# Side-chain replacements in a minibinder against a Lutzomyia longipalpis protein

The starting design was a 65-residue, three-helix minibinder, modelled with its N-terminal loop and first two helices against the strands of a putative secreted protein from Lutzomyia longipalpis. All structures and effects on binding were computed by a predictive model, and none was measured.

Target sequence: MKCIVIVLILLCSQSLAQYTTFHYRQKVEGQHLLGYDFGTTNTTETSESHEVVLRFSTPLGTRITQIHGNVYPSWTFLEHPAVLQHEFYFLVGNKNATFMWADMYVFGFPPNP

Starting binder sequence: QQIRFDKDIRELLFEIAQKVYEKNDSEEKYQEIMSELYRSIPEIHRDNSEEIKAFLKRFLKELSQ

Predicted complex (target, then binder):
């Protein structure tokens, strides 16, 4: 089991230079992982526009500190609200690809009791 | 068109992300691990949710050890 995972990691690591990222703000000590979302598109025969919507929702009073996202193969545009509240989404797009994946980690602190 | 994952797959992904984050204090490190994961899903099991679930369950089990 672990050997299979290790082999998959090694094979994927040769392709990791092709991944791109996006970031919002920065790590704050003691932050928690509040949410994670992942999206992918169907593969198309020819290059065209692909989009992934990554969503987050949490109770009121949550304080968001950091967002980190990964995109494969890359993104050409990224849309998000200027002010991140308890609900939002990131729209990740690539206007010239045969497929695209993206994920998003949302970090912060839950509401005070 | 974005592929919609069922609830079980989304819950597995969140559990995996949480465990990867708990075991690693480096943004670079957990980014590396999770990026490898989602690259693997579309390439190996893209059209079969049961295969995706089985792969994610194995990945989660190994992280828990």
């Amino acid at each position: 089991m672990k050997c299979i995972v290790i082999v998959l990691i090694l094979l994927c690591s040769q392709s990791l230079a092709q991944y791109t990222t996006f970031h919002y703000r920065q790590k704050v000590e003691g932050q928690h992982l509040l949410g994670y979302d992942f999206g992918t598109t169907n593969t198309t025969e020819t290059s065209e526009s692909h989009e992934v919507v990554l969503r987050f929702s949490t109770p009121l009073g949550t304080r968001i500190t950091q967002i980190h996202g990964n995109v494969y193969p890359s993104w050409t545009f990224l849309e998000h609200p200027a002010v991140l509240q308890h609900e939002f989404y990131f729209l990740v797009g690539n206007k010239n690809a045969t497929f695209m994946w993206a994920d998003m980690y949302v970090f912060g602190f839950p509401p005070n009791p | 068109q974005q592929i919609r994952f069922d609830k079980d797959i989304r819950e597995l992904l969140f559990e995996i992300a949480q465990k990867v984050y708990e075991k690693n204090d480096s943004e670079e490190k957990y980014q590396e691990i999770m990026s490898e994961l989602y690259r693997s899903i579309p390439e190996i099991h893209r059209d079969n949710s049961e295969e995706i679930k089985a792969f994610l369950k194995r990945f989660l089990k190994e992280l828990s050890q």

Binder residues Gln1 and Ile3 formed backbone hydrogen bonds with target Asn42 and Thr40, respectively. On binder helix 1, Leu13 covered target Tyr36 and Phe38, while helix 2 lay across target Tyr19, His68, Trp101, Tyr105 and Phe107. Each design was built on, and compared with, the best so far, termed the template.

## 1. p.Ile3Asn/p.Gln18Leu

The p.Ile3Asn/p.Gln18Leu design ranked lower than the starting template and could not be placed reliably. Binder Ile3 had rested against target Thr40, Thr41 and Asn42, whereas Gln18 only grazed target Leu33. Lost isoleucine packing seemed the likelier cause, although neither replacement was isolated.

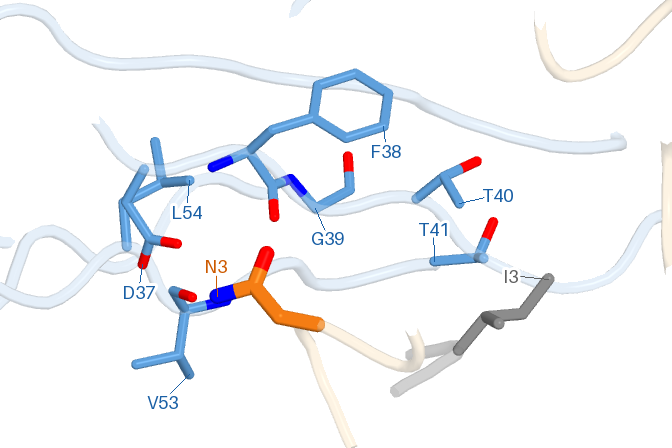
Binder p.Ile3Asn overlaid on the template pose, with the old side chain gray, the new one orange and target residues, including Thr40 and Thr41, blue. These views use one predicted model apiece and draw its polar contacts as dashes; the text counts only contacts that most of the models share.

## 2. p.Tyr38Ala

With p.Tyr38Ala, the modelled interaction got stronger, and this design became the template. Alanine retained the tyrosine's packing against target Phe38 and Trp101 but gave up Tyr19 and Asp103. Binder Gln2 and Pro42 newly reached target Gly39 and Thr40, suggesting that removing the bulky ring let the binder settle closer.

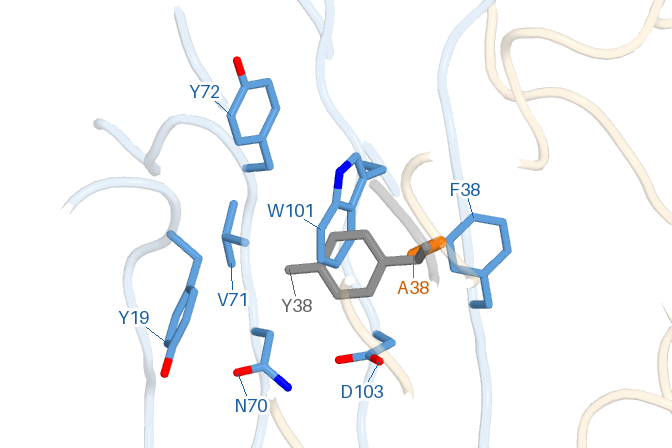
Binder p.Tyr38Ala among target Tyr19, Phe38, Trp101 and Asp103.

## 3. p.Gln2Ile/p.Leu13Arg

The p.Gln2Ile/p.Leu13Arg pair was predicted to weaken binding greatly and was discarded. No dependable binding arrangement emerged. In the template, Gln2 had hydrogen-bonded to the backbone of target Val53, and Leu13 had covered target Tyr36 and Phe38. Burying a charge against those rings was plausibly costly, though both replacements may have contributed.

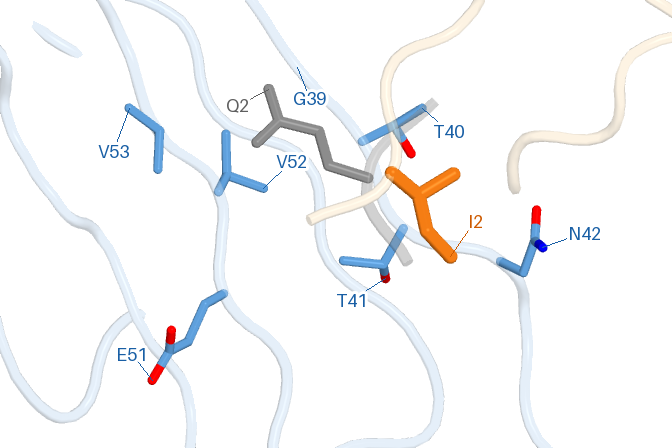
Binder p.Gln2Ile near target Gly39, Val52 and Val53.

## 4. p.Gln18Glu/p.Glu32Asn

Introducing p.Gln18Glu/p.Glu32Asn left the ranking essentially unchanged, so the template stood. Binder position 18 still only brushed target Leu33, and position 32 exchanged packing on target Leu11 for a marginal contact with Gln14. Both positions appeared peripheral enough to tolerate altered charge.

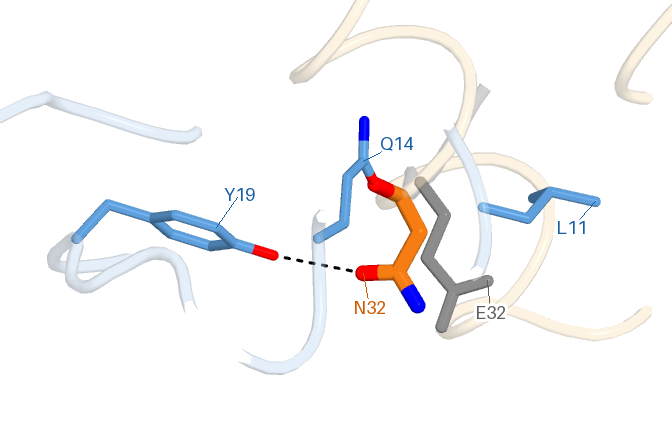
Binder p.Glu32Asn with target Leu11, Gln14 and Tyr19.

## 5. p.Arg46Tyr

The p.Arg46Tyr replacement had little effect on expected affinity and was not retained. Arginine had leaned on target Asn42, which tyrosine scarcely reached. Binder Gln2 and Gln31 also lost packing with target Gly39 and His68, so these contacts apparently counted for little.

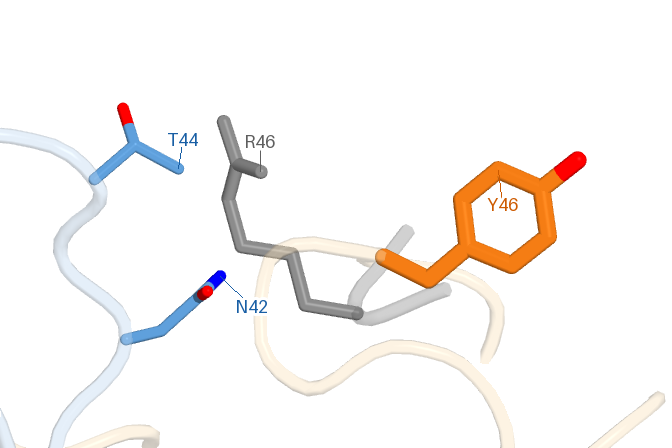
Binder p.Arg46Tyr beside target Asn42 and Thr44.

## 6. p.Gln2Ile/p.Glu36Asp

Combining p.Gln2Ile/p.Glu36Asp was expected to reduce affinity, and the template was kept. Binder Ile2 lay against target Glu51 instead of Gly39 and Val52, and its apolar side chain could not hydrogen-bond to the Val53 backbone. That loss offered a plausible explanation, but the shorter binder Asp36 also relinquished target Val7 and Leu11. A salt bridge gained between binder Arg10 and target Asp37 did not compensate.

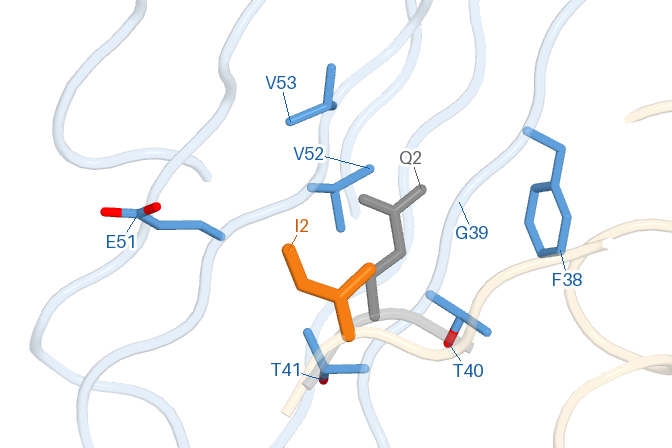
Binder p.Gln2Ile alongside target Glu51, Val52 and Val53.

## 7. p.Tyr21His/p.Glu62Phe

The modelled interaction got weaker with p.Tyr21His/p.Glu62Phe, which was set aside. Binder Tyr21 had packed against target Leu33 and Phe107 and hydrogen-bonded to the Gln31 backbone. Histidine kept only Phe107, probably because its smaller ring could not span the site. Binder position 62 lost merely a glancing contact with target Ile4, making it the less likely cause.

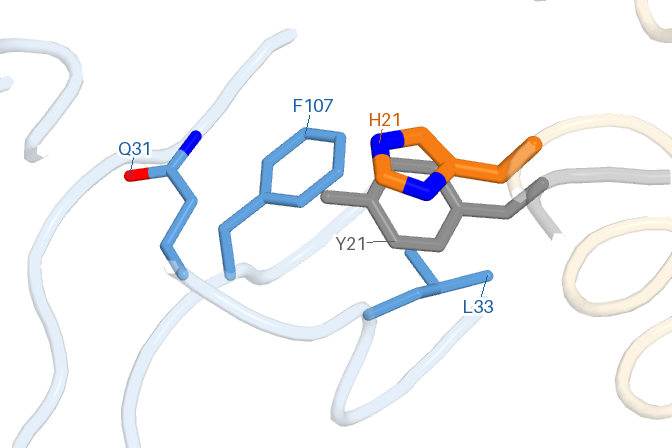
Binder p.Tyr21His with target Gln31, Leu33 and Phe107.

## 8. p.Phe5Val/p.Glu27Gln

The design carrying p.Phe5Val/p.Glu27Gln ranked lower and was dropped. Binder Val5 still met target Phe38, while position 27 traded packing on target His68 for a hydrogen bond to Gln66. Binder Gln1 lost its backbone bond to target Asn42, and packing on target Gly39 and Thr40 lapsed. The smaller valine may have loosened the N-terminal loop, though the effects were not separated.

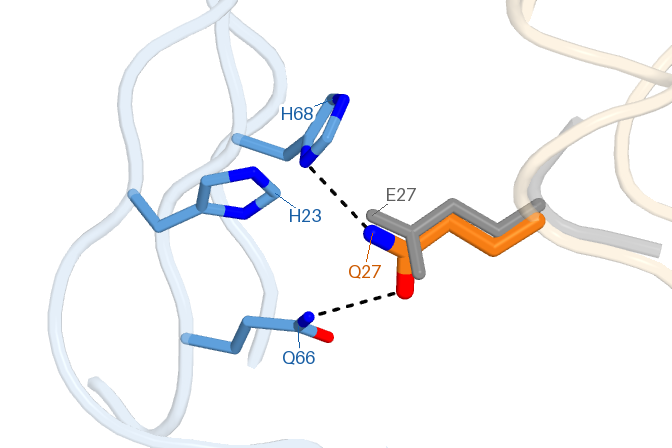
Binder p.Glu27Gln near target His23, Gln66 and His68.

## 9. p.Gln18Val/p.Glu32Met

Predicted binding hardly moved with p.Gln18Val/p.Glu32Met, leaving the template in place. Binder Val18 remained at the fringe of target Leu33, and Met32 lost the glutamate's contact with target Leu11, while binder Ser35 gained one with target Tyr19. Again, positions 18 and 32 seemed to contribute little.

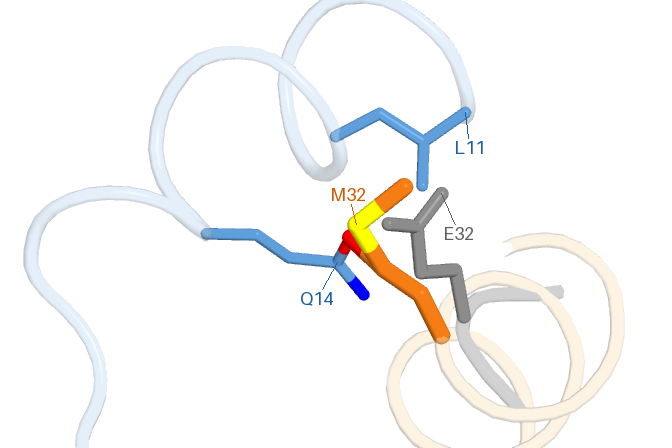
Binder p.Glu32Met with target Leu11 and Gln14.

## 10. p.Phe5Tyr/p.Glu62Met

The p.Phe5Tyr/p.Glu62Met design ranked about level with the template and was not adopted. The pose shifted, and binder Ile41 left target Phe38, but Tyr5 maintained its own packing there, consistent with either aromatic ring serving. Binder Met62 made no lasting contact where glutamate had skimmed target Ile4.

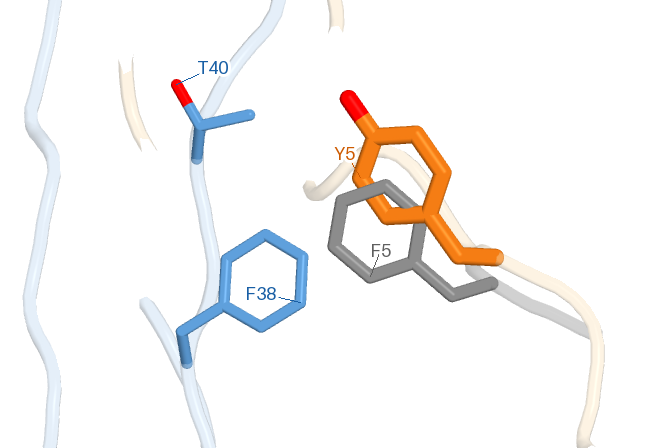
Binder p.Phe5Tyr beside target Phe38 and Thr40.

## 11. p.Gln1Ser/p.Ile3Leu

After p.Gln1Ser/p.Ile3Leu, the modelled interaction was about as strong as before, and the template remained. The backbone bonds to target Asn42 and Thr40 survived, suggesting some freedom in these side chains. Binder Ser1 added hydrogen bonding to target Glu45, while Leu3 kept the isoleucine's packing except at target Thr41.

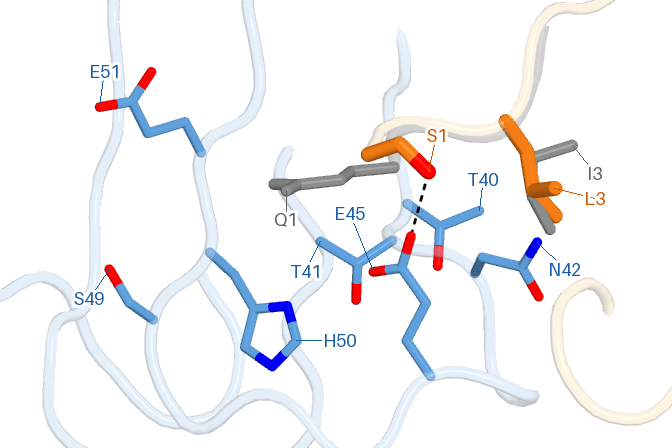
Binder p.Gln1Ser/p.Ile3Leu along target Thr40, Thr41, Asn42 and Glu45.

## 12. p.Leu13Met/p.Gln31Asp

Together, p.Leu13Met/p.Gln31Asp were predicted to strengthen binding, and both entered the template. Methionine preserved the hydrophobic cover over target Tyr36 and Phe38. Aspartate kept the glutamine's contacts with target His68 and added a hydrogen bond to Asn70, suggesting that a carboxylate suited this polar patch. Binder Asp25 also gained a salt bridge to target Lys27. Neither replacement could be credited alone.

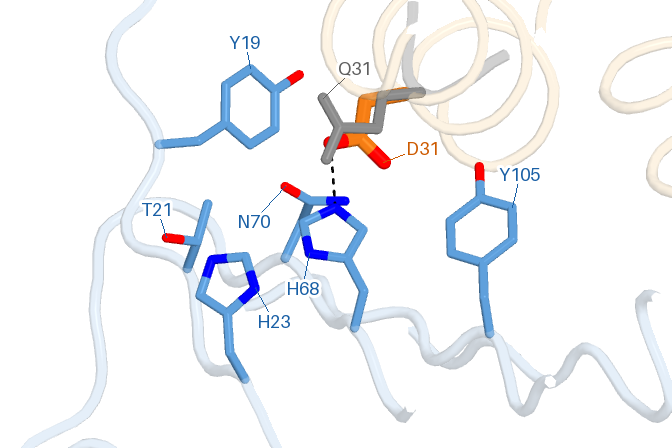
Binder p.Gln31Asp among target His68, Asn70 and Tyr105.

## 13. p.Phe55Ser

Expected affinity stayed much the same with p.Phe55Ser, which was not carried forward. On binder helix 3, phenylalanine had touched target Cys3, whereas serine touched Ile4. Binder Gln18 gained a hydrogen bond to the backbone of target Leu33. The ring therefore seemed dispensable at the interface.

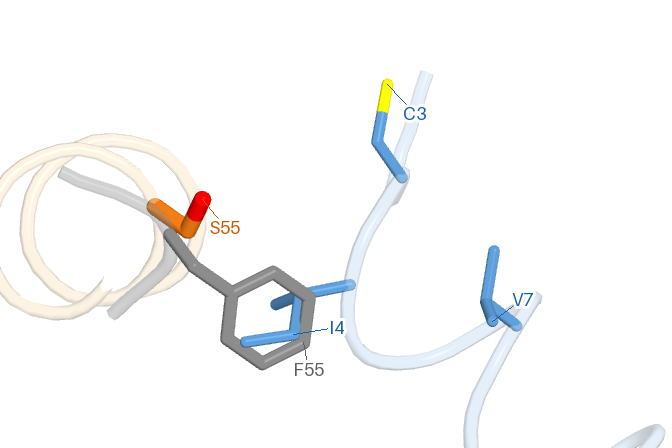
Binder p.Phe55Ser near target Cys3, Ile4 and Val7.

## 14. p.Ser35Gln/p.Pro42Arg

The p.Ser35Gln/p.Pro42Arg design ranked higher and became the template. Binder Pro42 had scarcely reached target Thr40, but arginine hydrogen-bonded to target Thr40, Thr43 and the Thr41 backbone and lay against Phe99. Binder Gln35 kept target Tyr19 and exchanged packing on Trp101 for a hydrogen bond to Asn70. Longer polar side chains probably helped by reaching new partners, although their individual shares were unresolved.

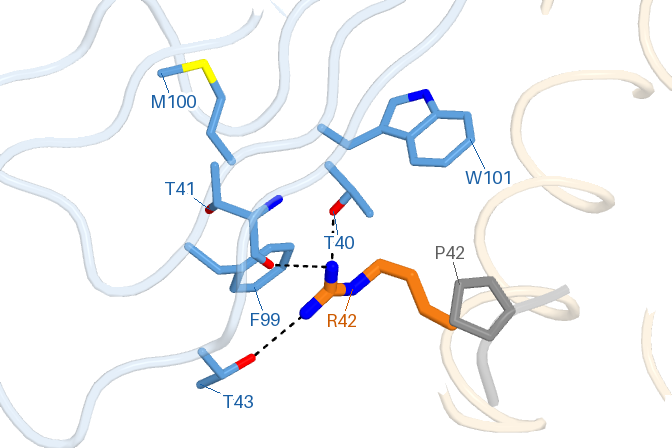
Binder p.Pro42Arg with target Thr40, Thr41, Thr43 and Phe99.

## 15. p.Met13Val/p.Glu27Ser

The p.Met13Val/p.Glu27Ser pair was expected to enhance affinity and was taken into the template. Both smaller side chains kept their predecessors' partners: target Tyr36 and Phe38 for valine, and His68 for serine. Binder Arg42 gained packing on target Trp101, but the contacts did not clearly explain the improvement.

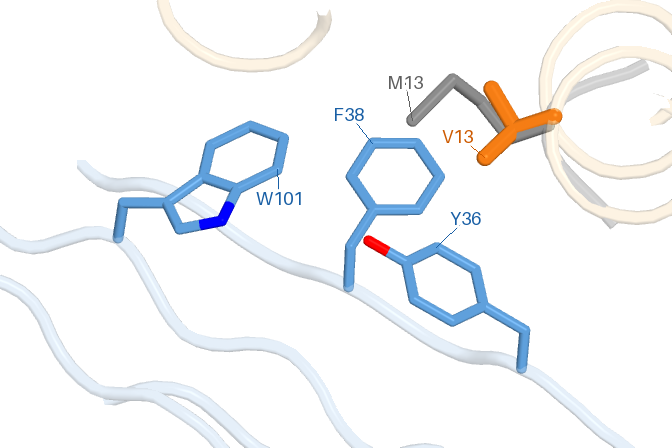
Binder p.Met13Val near target Tyr36, Phe38 and Trp101.

## 16. p.Ser27Ala/p.Tyr30Gly

With p.Ser27Ala/p.Tyr30Gly, the modelled interaction got much weaker, and the template was retained. Binder Tyr30 had spanned target His68, Tyr105 and Phe107, none of which glycine held. Binder Ala27 lost target His68, and binder Asp25 lost its bonds to target Lys27. Removing the ring probably dominated, perhaps compounded by glycine destabilising the helix, but it was not tested alone.

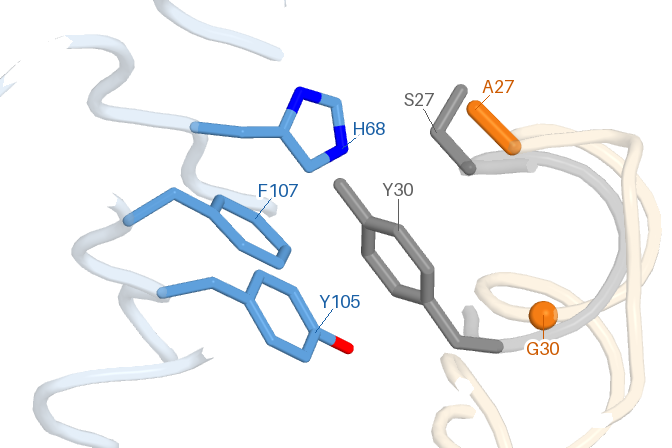
Binder p.Ser27Ala/p.Tyr30Gly facing target His68, Tyr105 and Phe107.

## The final design and the target's preferences

Design 15 was the best overall, carrying p.Leu13Val/p.Glu27Ser/p.Gln31Asp/p.Ser35Gln/p.Tyr38Ala/p.Pro42Arg. It ranked far higher than the starting design, and its interface was predicted with confidence.

Final binder sequence: QQIRFDKDIRELVFEIAQKVYEKNDSSEKYDEIMQELARSIREIHRDNSEEIKAFLKRFLKELSQ

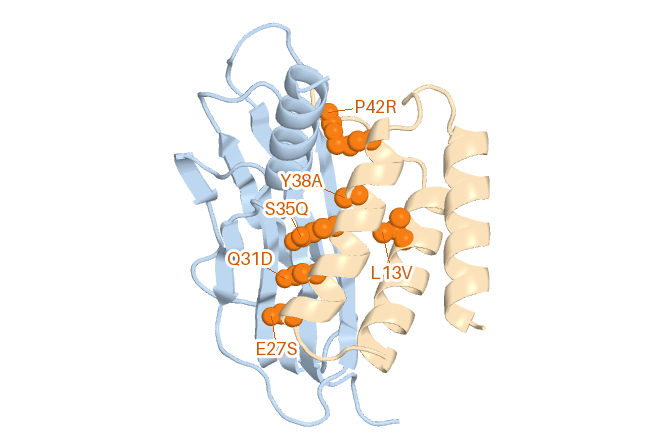
The final complex, with the target pale blue, the binder pale orange and side chains differing from the start as orange spheres.

The predictions favored hydrophobic cover for the target's aromatic strands: an aromatic ring at binder position 5 against target Phe38, an apolar residue such as valine at 13 against Tyr36 and Phe38, and tyrosines at 21 and 30 around Phe107. Beside target Trp101, binder position 38 did better with alanine than tyrosine, the only gain traced to a single replacement.

Around this core, they favored polar partners: binder Gln2 for the backbone of target Val53, Ser27 and Asp31 near target His68, Gln35 for target Asn70, and Arg42 for target Thr40 and Thr43. Isoleucine or leucine at binder position 3 preserved backbone pairing with target Thr40, while positions 18, 32, 46, 55 and 62 tolerated some variation. The changes to avoid, all inferred from paired replacements, were an apolar residue at binder position 2, a polar one at 3, a positive charge at 13, and smaller side chains at 5, 21 and especially 30.